# Designing a minibinder for a phasin domain-containing protein

The target is a phasin domain-containing protein from Ectothiorhodospiraceae.

Target sequence: MQDQMMNQMQEMMSPVRKLNALMLDNTEKLVSFQLDRARSYADLGIKQMRAALEVNDSKGLQSFMNEQTKLASTLSQQLTDDAKTLAAMGEQFGKELQEVSKENVSTLQETATKATSRKSA

Starting binder: SSPEESFESEAEEAAKAIQDAPEELQKLVEESGDDDDDDDFKERKEKVEEVIPFIYFSIIFFFFSSL

Structure prediction before any mutation:
């Protein structure tokens, strides 16, 4: 009697632990990536703000803005690539979540079937 | 979980804004600034100093908002 209840609890807790591990793994990957990318953009932005302060004539201002236009093309590509990486992380997470959900439904159905079978008498 | 399609659309809009804003500002600097008058230069530089931080902080804010 108690052994059967312990086995049922263990079968139900395994899907919960898988879900929790999946959530923690994805959170770690997401946060680490976002912080690394934000730091990179912040470093670049501060560098450009300092460069803007050093401009002291119209020719220098035109040169600075020409450089910003070239840098903007690079930054636009980097942001697009970073967004694709985040989207890929979300897509992979969704697939893993779907697989865990299918396993959880199968486990719960199996547990319910066993509980029904043993109440005969 | 967040919609993957909506996030990519927001990133594409941000990428366009990053590329377009410096180009638009450069046109204003060129249209206004063929002379070396100190008052015209200071006004143009002030606009550049206002817009540049906005561009870079918008990128940073985008990534922090995603958290």
């Amino acid at each position: 009697m108690q052994d059967q209840m312990m086995n049922q609890m263990q079968e139900m807790m395994s899907p919960v632990r898988k879900l929790n591990a999946l959530m923690l793994d994805n959170t770690e990957k997401l946060v680490s990536f976002q912080l690394d990318r934000a730091r990179s953009y912040a470093d670049l932005g501060i560098k450009q703000m300092r460069a803007a302060l050093e401009v002291n004539d119209s020719k220098g201002l035109q040169s600075f803005m020409n450089e910003q236009t070239k840098l903007a093309s690079t930054l636009s590509q980097q942001l697009t690539d970073d967004a694709k990486t985040l989207a890929a992380m979300g897509e992979q997470f969704g697939k893993e979540l779907q697989e865990v959900s299918k396993e959880n439904v199968s486990t719960l159905q199996e547990t319910a079937t066993k509980a029904t079978s043993r109440k005969s008498a | 979980s967040s919609p993957e399609e909506s996030f990519e659309s927001e990133a594409e809009e941000a990428a366009k804004a990053i590329q377009d804003a410096p180009e638009e500002l450069q046109k204003l600097v060129e249209e206004s600034g063929d002379d070396d008058d100190d008052d015209d230069f200071k006004e143009r530089k002030e606009k550049v100093e206002e817009v540049i931080p906005f561009i870079y902080f918008s990128i940073i804010f985008f990534f922090f908002s995603s958290l």

All structures and binding outcomes here are computed predictions, not measurements.

## 1. Mutant A15S

With A15S, predicted binding is essentially unchanged. Ala15, in the binder's first helix, rests against target Ser76 and hydrogen-bonds to it through the backbone. Serine is nearly as small and keeps both the contact and a hydrogen bond, while binder Gln19 also bonds to Ser76. The added polarity brings no clear benefit, so the starting design remains the reference for comparison.

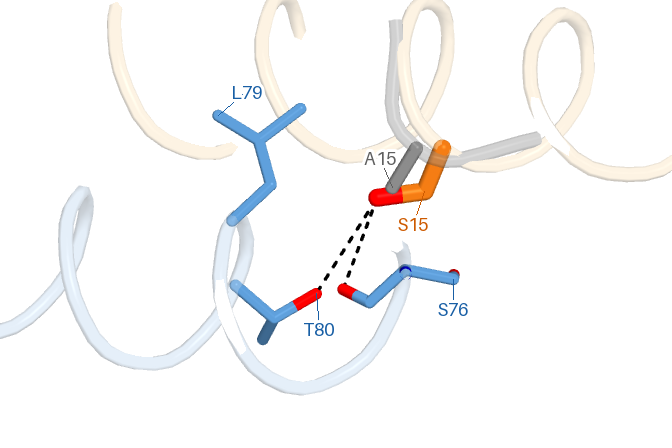
A15S near target Ser76, Leu79 and Thr80, with the old side chain in gray, the new one in orange and target residues in blue. In every panel, a dashed line is a polar contact in that particular model; the text counts only contacts that most of the models share.

## 2. Mutant I52F

I52F weakens predicted binding. Ile52, in the binder's second helix, lies against target Phe64 and Gln68. The mutant cannot be placed reliably, so its contacts are unknown, but a rigid aromatic ring may be too bulky here. Isoleucine stays.

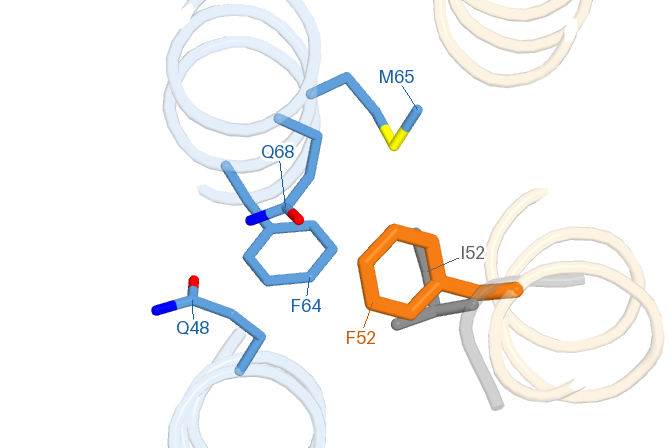
I52F beside target Gln48, Phe64, Met65 and Gln68.

## 3. Mutant F41Q, R44T, I52Y, S66N

Predicted binding is much weaker with F41Q, R44T, I52Y and S66N. In the reference, binder Phe41 covers target residues Val55 to Ser58 and Leu61, binder Arg44 hydrogen-bonds to target Ser58, and binder Ser66 only grazes the target. No dependable complex emerges for the mutant. Losing the broad Phe41 surface and again putting a ring at position 52 are both plausible causes. The set is discarded.

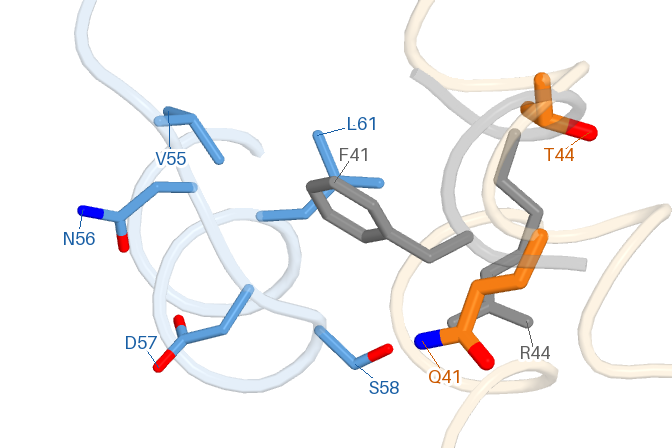
F41Q and R44T, overlaid on the earlier design's pose, near target Val55 to Ser58 and Leu61.

## 4. Mutant F63I

F63I improves predicted binding. Phe63, at the end of the binder's second helix, touches target Gln34, Arg37, Tyr41, Leu79, Asp82 and Leu86. Isoleucine retains only Gln34 and Tyr41, but adds a backbone hydrogen bond to Gln34. Nearby, binder Ile59 reaches target Leu75 and binder Ile60 reaches target Ala38, although binder Tyr56 loses its hydrogen bond to target Gln68.

The smaller side chain may let the helix settle more closely, a reminder that touching more residues need not mean fitting better. This mutant becomes the reference.

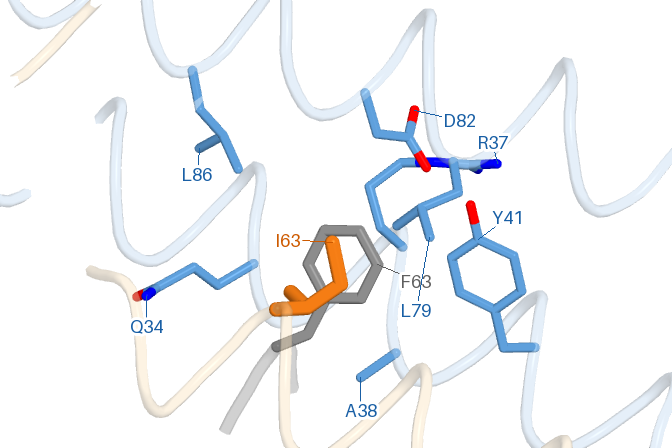
F63I among target Gln34, Arg37, Tyr41, Leu79, Asp82 and Leu86.

## 5. Mutant P22M

Predicted binding is stronger with P22M. Both residues at this first-helix position contact target Gln68 and Ala72, but the mutant also brings binder Ile18 and Gln19 against Ala72, and binder Glu8 against target Lys84. Proline lacks the backbone NH that helices use for hydrogen bonding, so methionine probably allows a more regular helix while supplying a flexible nonpolar surface. P22M joins F63I in the reference.

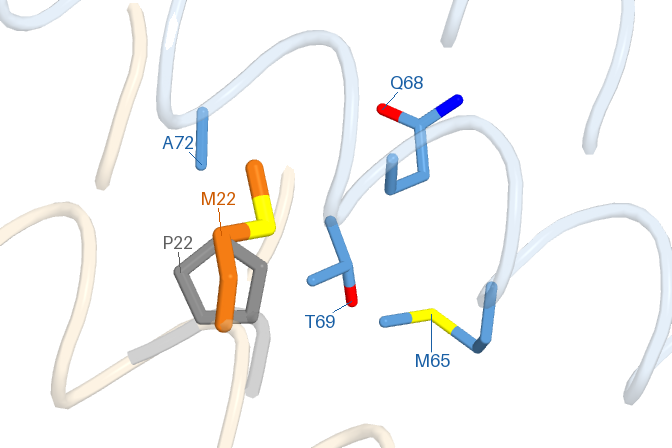
P22M near target Met65, Gln68, Thr69 and Ala72.

## 6. Mutant F7A, M22P, Y56F, F64L

Together, F7A, M22P, Y56F and F64L sharply reduce predicted binding, leaving no trustworthy pose. Binder Phe7 had met target Ala83 and Leu86, while binder Phe64 had met target Gln34, Leu35 and Ala38. Binder Tyr56, which loses its hydroxyl, had lain across target Leu44, Gly45, Gln48 and Leu75. Restoring proline undoes a known predicted gain, but the contributions cannot be separated. The reference stands.

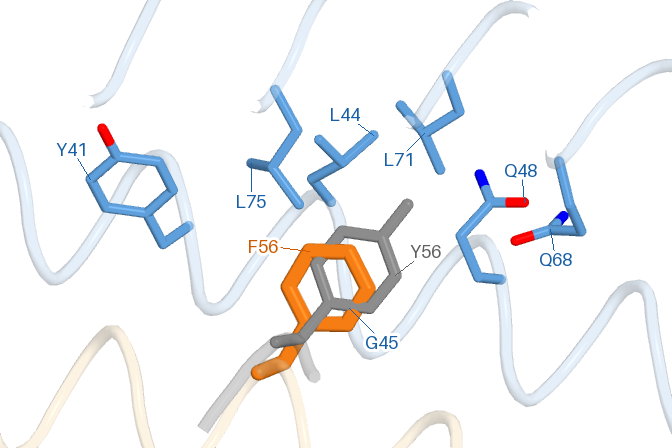
Y56F beside target Leu44, Gly45, Gln48, Gln68 and Leu75.

## 7. Mutant I18A, I63F, S66Q, L67M

The combination I18A, I63F, S66Q and L67M gives weaker predicted binding. Binder Ala18 no longer reaches target Ala72. Binder Phe63 spreads over target Arg37, Ala38 and Asp82 but gives up the backbone bond to Gln34, and binder Ile59 leaves target Leu75. In the binder's tail, Gln66 bonds to target Gln34 through backbone, and Met67 trades target Leu30 for Leu35. The result agrees with the earlier preference for Ile63 without isolating it, and nothing is kept.

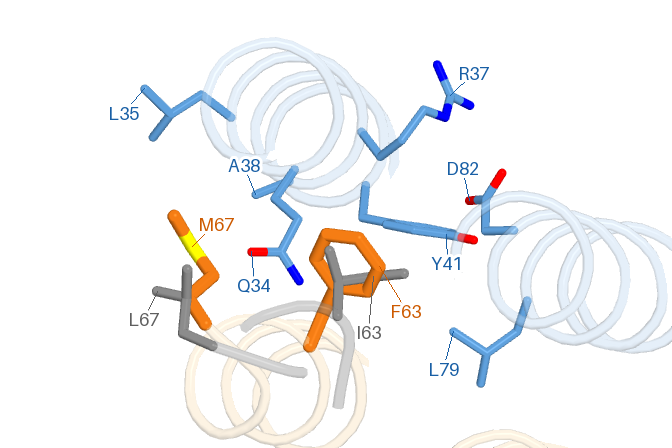
I63F and L67M near target Gln34, Leu35, Arg37, Ala38, Tyr41 and Asp82.

## 8. Mutant E8R, I18V, I52L, F62L

Predicted binding is reduced by E8R, I18V, I52L and F62L. Binder Arg8 moves from target Lys84 and Ala87 to Ala83, perhaps repelled by the lysine, and binder Leu62 scarcely reaches target Leu79. Binder Val18 still meets target Ala72, and binder Leu52 adds target Phe64. However, the backbone bonds from binder Ala15 and Ile63 vanish. Even conservative swaps may loosen a fit when combined, and these are dropped.

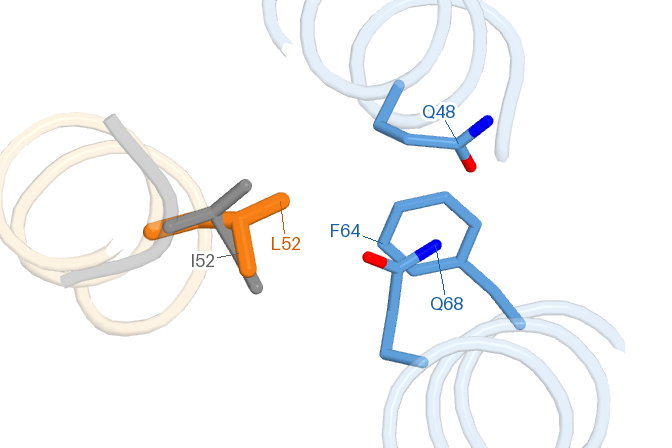
I52L beside target Gln48, Phe64 and Gln68.

## 9. Mutant Q19L, F41R, K45F, E49G

Q19L, F41R, K45F and E49G cause a large fall in predicted binding, and the mutant's placement is uncertain. In the reference, binder Lys45 hydrogen-bonds to the backbone of target Leu53 and Val55, which a phenyl ring cannot do. Arginine replaces the aromatic cover at binder position 41, glycine may destabilize the second helix, and leucine alters binder Gln19's contact with target Ala72 and Ser76. Any of these could matter; none is retained.

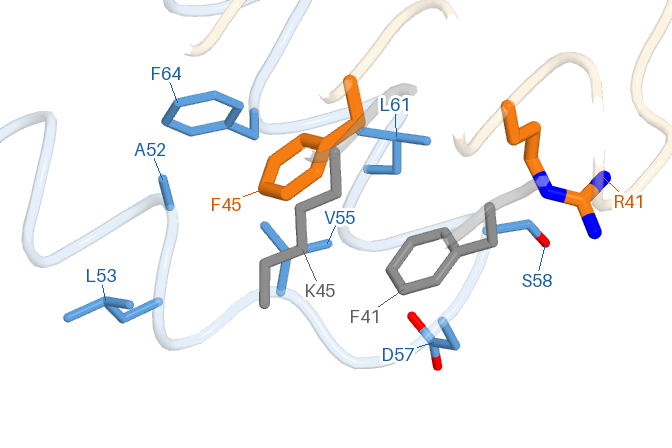
K45F and F41R near target Ala52, Leu53, Val55, Asp57, Ser58 and Leu61.

## 10. Mutant F7V, E8L, P53A, S66A

With F7V, E8L, P53A and S66A, predicted binding is stronger. Binder Leu8 spans target Ala83, Lys84 and Ala87, a patch whose alanine methyl groups should suit leucine better than glutamate. Binder Val7 keeps target Ala83 but releases Leu86. Binder Ala53 has little contact with target Met49, which binder Ile52 now meets, and removing this proline may regularize the second helix. Binder Ala66 loses the serine's hydrogen bond to target Gln34.

Elsewhere, binder Glu4 and Lys45 gain bonds to the backbone of target Glu91 and Ala52, respectively. The credit belongs to the set, and all four mutations enter the reference.

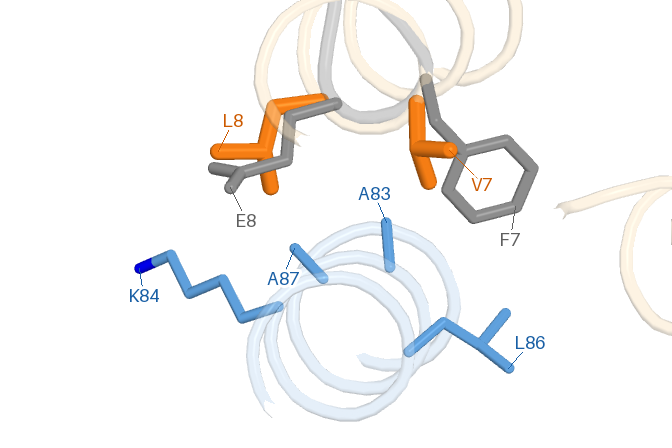
E8L and F7V against target Ala83, Lys84, Leu86 and Ala87.

## 11. Mutant E4A

E4A leaves predicted binding about the same. Near the start of the first helix, alanine still touches target Ala87 and Glu91, but loses Gly90 and the hydrogen bond to the Glu91 backbone. That bond appears dispensable, or its loss may be offset by removing a negative charge near another. Glu4 remains.

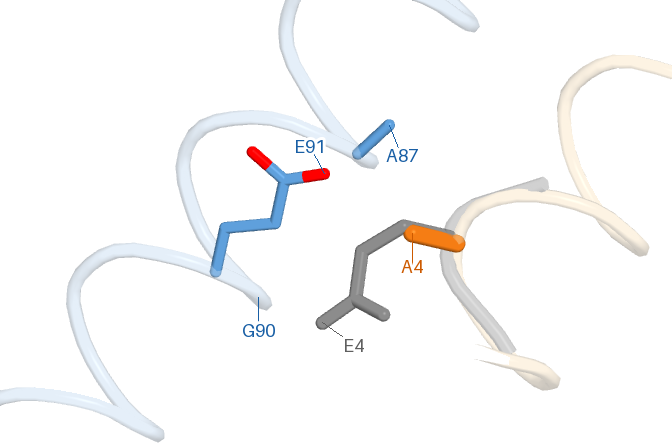
E4A near target Ala87, Gly90 and Glu91.

## 12. Mutant E23Q

Predicted binding hardly changes with E23Q. Neither residue at this first-helix position makes lasting contact with the target, so removing the charge probably has little to act on. The reference is kept.

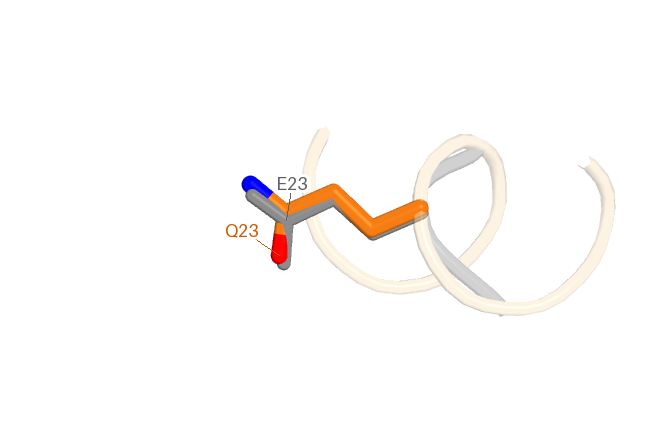
E23Q, with no target residue close enough to draw.

## 13. Mutant E4P, V7H, K45E, Y56R

E4P, V7H, K45E and Y56R make predicted binding far weaker, with no reliable arrangement of the two chains. Glutamate cannot donate the hydrogen bonds that binder Lys45 makes to the target backbone. Arginine would put a charge where binder Tyr56 meets target Leu44 and Leu75. Proline and histidine also alter the first helix near target Ala83 and Ala87. The cause is unresolved, and the set is rejected.

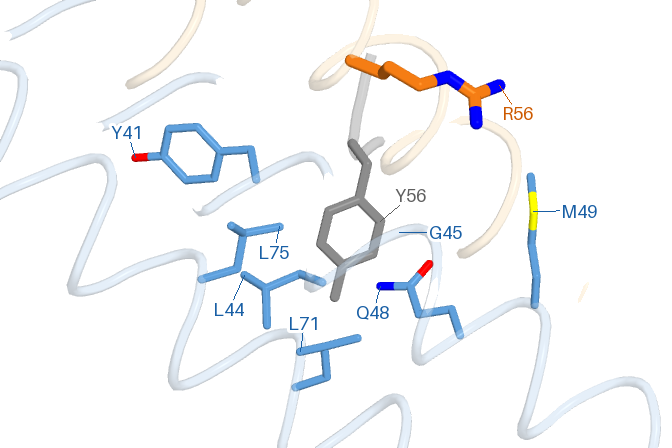
Y56R among target Tyr41, Leu44, Gly45, Gln48 and Leu75.

## 14. Mutant F64T

F64T has no clear effect on predicted binding. Binder Phe64 lies against target Gln34, Leu35 and Ala38, whereas threonine only brushes Gln34 and Ala38. Binder Ile63 gains target Leu79, while binder Ile60 loses target Ala38. The ring thus seems inessential, perhaps because neighbors adjust. The reference keeps Phe64.

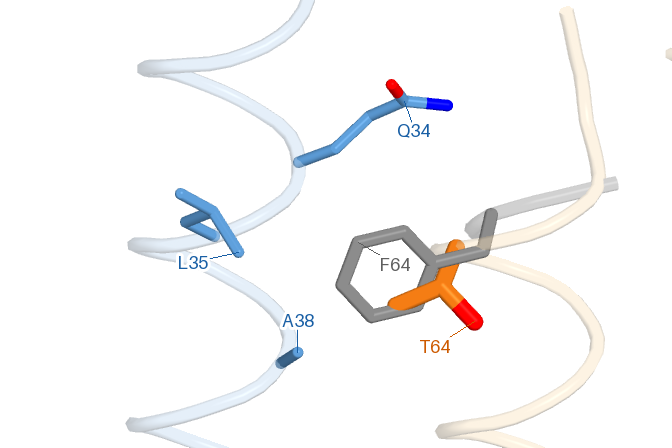
F64T beside target Gln34, Leu35 and Ala38.

## 15. Mutant A15T, I18T, D35N, I59A

Predicted binding drops steeply with A15T, I18T, D35N and I59A. Binder Thr15 loses the backbone bond to target Ser76, and binder Ala59 keeps target Tyr41 but cannot reach Leu75. Binder Thr18 still touches target Ala72. In the binder's loop, Asn35 and Asp36 gain hydrogen bonds to target Ser58, but these apparently cannot make up for the poorer fit along the helices. The mutations are discarded.

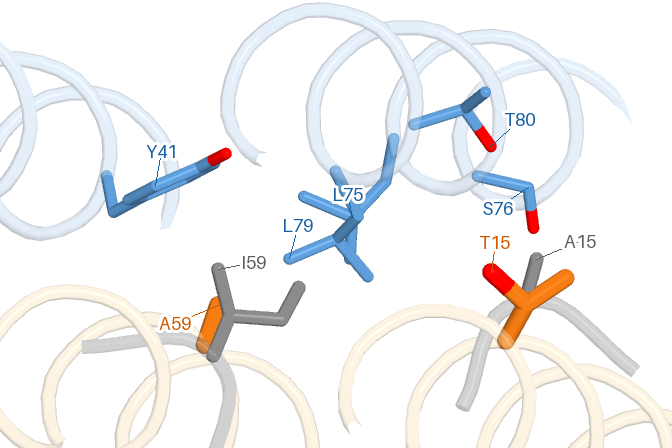
A15T and I59A near target Tyr41, Leu75, Ser76, Leu79 and Thr80.

## 16. Mutant E4D, A15T, F41I, I60V

E4D, A15T, F41I and I60V yield much weaker predicted binding. Binder Ile41 holds target Asp57 and Ser58 but loses Val55, Asn56 and Leu61. Binder Val60 only skims target Ala38, Tyr41 and Ala42, and binder Asp4 retains just target Ala87. Binder Thr15 again lacks the bond to target Ser76, hinting that a branched side chain fits poorly there. With losses spread so widely, no single cause stands out. The reference is retained.

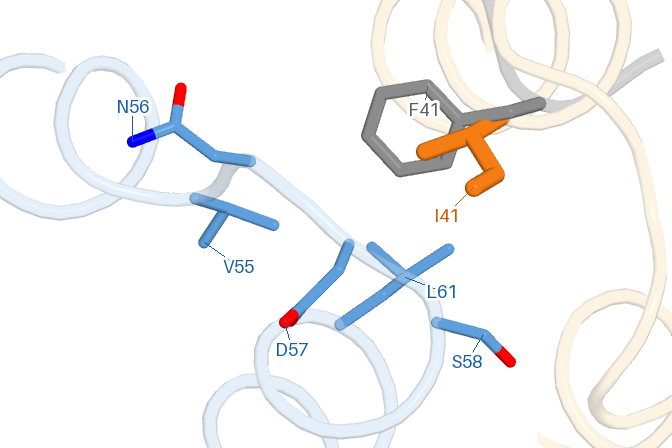
F41I beside target Val55 to Ser58 and Leu61.

## 17. Mutant I18T

On its own, I18T reduces predicted binding. Binder Ile18 rests on target Ala72, while threonine leaves it and makes only faint contact with target Leu75 and Leu79. This nonpolar patch probably favors the larger, more hydrophobic isoleucine, which stays. The loss is smaller than in mutant 15, suggesting that the other mutations there also contributed.

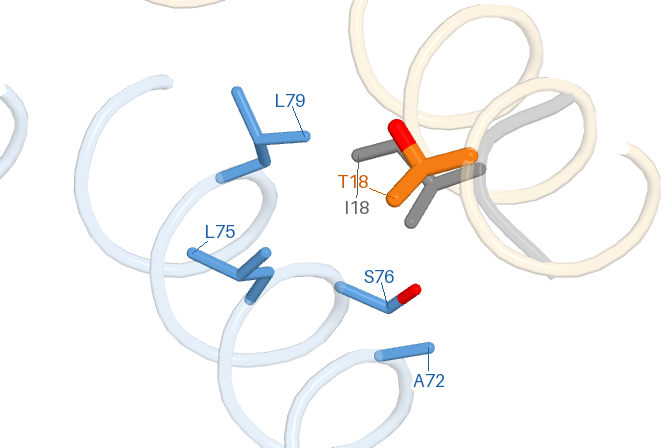
I18T near target Ala72, Leu75, Ser76 and Leu79.

## 18. Mutant I18K, Q26K, A53V, I59D

Predicted binding is greatly reduced by I18K, Q26K, A53V and I59D, and no credible pose remains. Charges replace binder Ile18, by target Ala72, and binder Ile59, by target Tyr41 and Leu75; burying them would likely be costly. Binder Gln26, which bonds to target Asn66, is also lost, and valine suits a helix less well than alanine. None is carried forward.

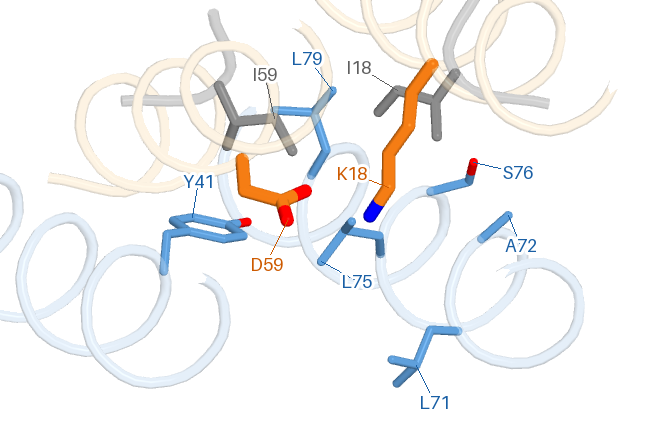
I59D and I18K, overlaid on the earlier design's pose, near target Tyr41, Ala72, Leu75 and Leu79.

## 19. Mutant F64H

F64H makes predicted binding much weaker. Histidine gives up the ring's packing against target Gln34, Leu35 and Ala38, though it and binder Ala66 gain backbone bonds to Gln34. Binder Ile52 also loses target Met49. Because threonine is tolerated here, neither lost packing nor polarity alone explains the drop, and the contacts leave its size unexplained. Phe64 stays.

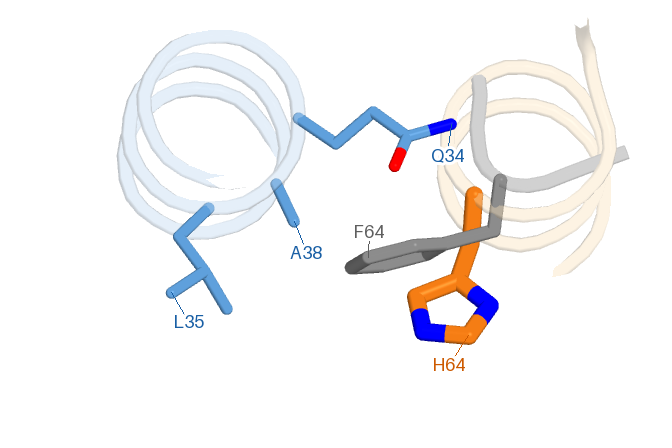
F64H beside target Gln34, Leu35 and Ala38.

## What the target favors

The best design is mutant 10, which carries F7V, E8L, P22M, P53A, F63I and S66A. Its predicted binding is far stronger than that of the starting design, and its interface is modelled with confidence.

Final binder: SSPEESVLSEAEEAAKAIQDAMEELQKLVEESGDDDDDDDFKERKEKVEEVIAFIYFSIIFFIFSAL

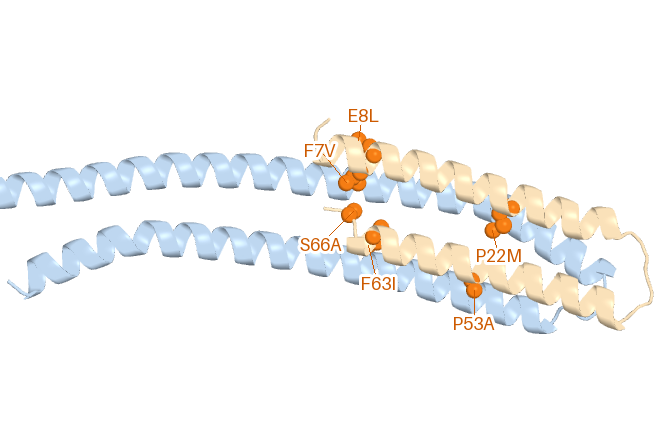
The final complex, with the target in pale blue, the binder in pale orange and side chains that differ from the start as orange spheres.

The predictions favor two helices presenting mostly nonpolar side chains. Single mutations give the firmest guidance: binder Ile18 and Met22 around target Ala72 and Gln68, isoleucine over phenylalanine at binder position 52 by target Gln68, and a compact Ile63 against target Gln34 and Tyr41.

Combined mutations suggest, less firmly, keeping the binder's aromatic Phe41 over the target's Val55 to Asp57 loop, with Lys45 donating hydrogen bonds to the nearby target backbone. They also support binder Tyr56, Ile59 and Ile60 along target Ala38 to Gln48 and Leu75, binder Leu8 by target Ala83 and Ala87, and a small residue at binder position 15 facing target Ser76.

Binder positions 4 and 23 tolerate alanine and glutamine, respectively, and position 64 accepts threonine but not histidine. The predictions argue against proline at 22 and possibly 53, rings at 52 and 63, and smaller or charged replacements for the binder's isoleucines at 18 and 59.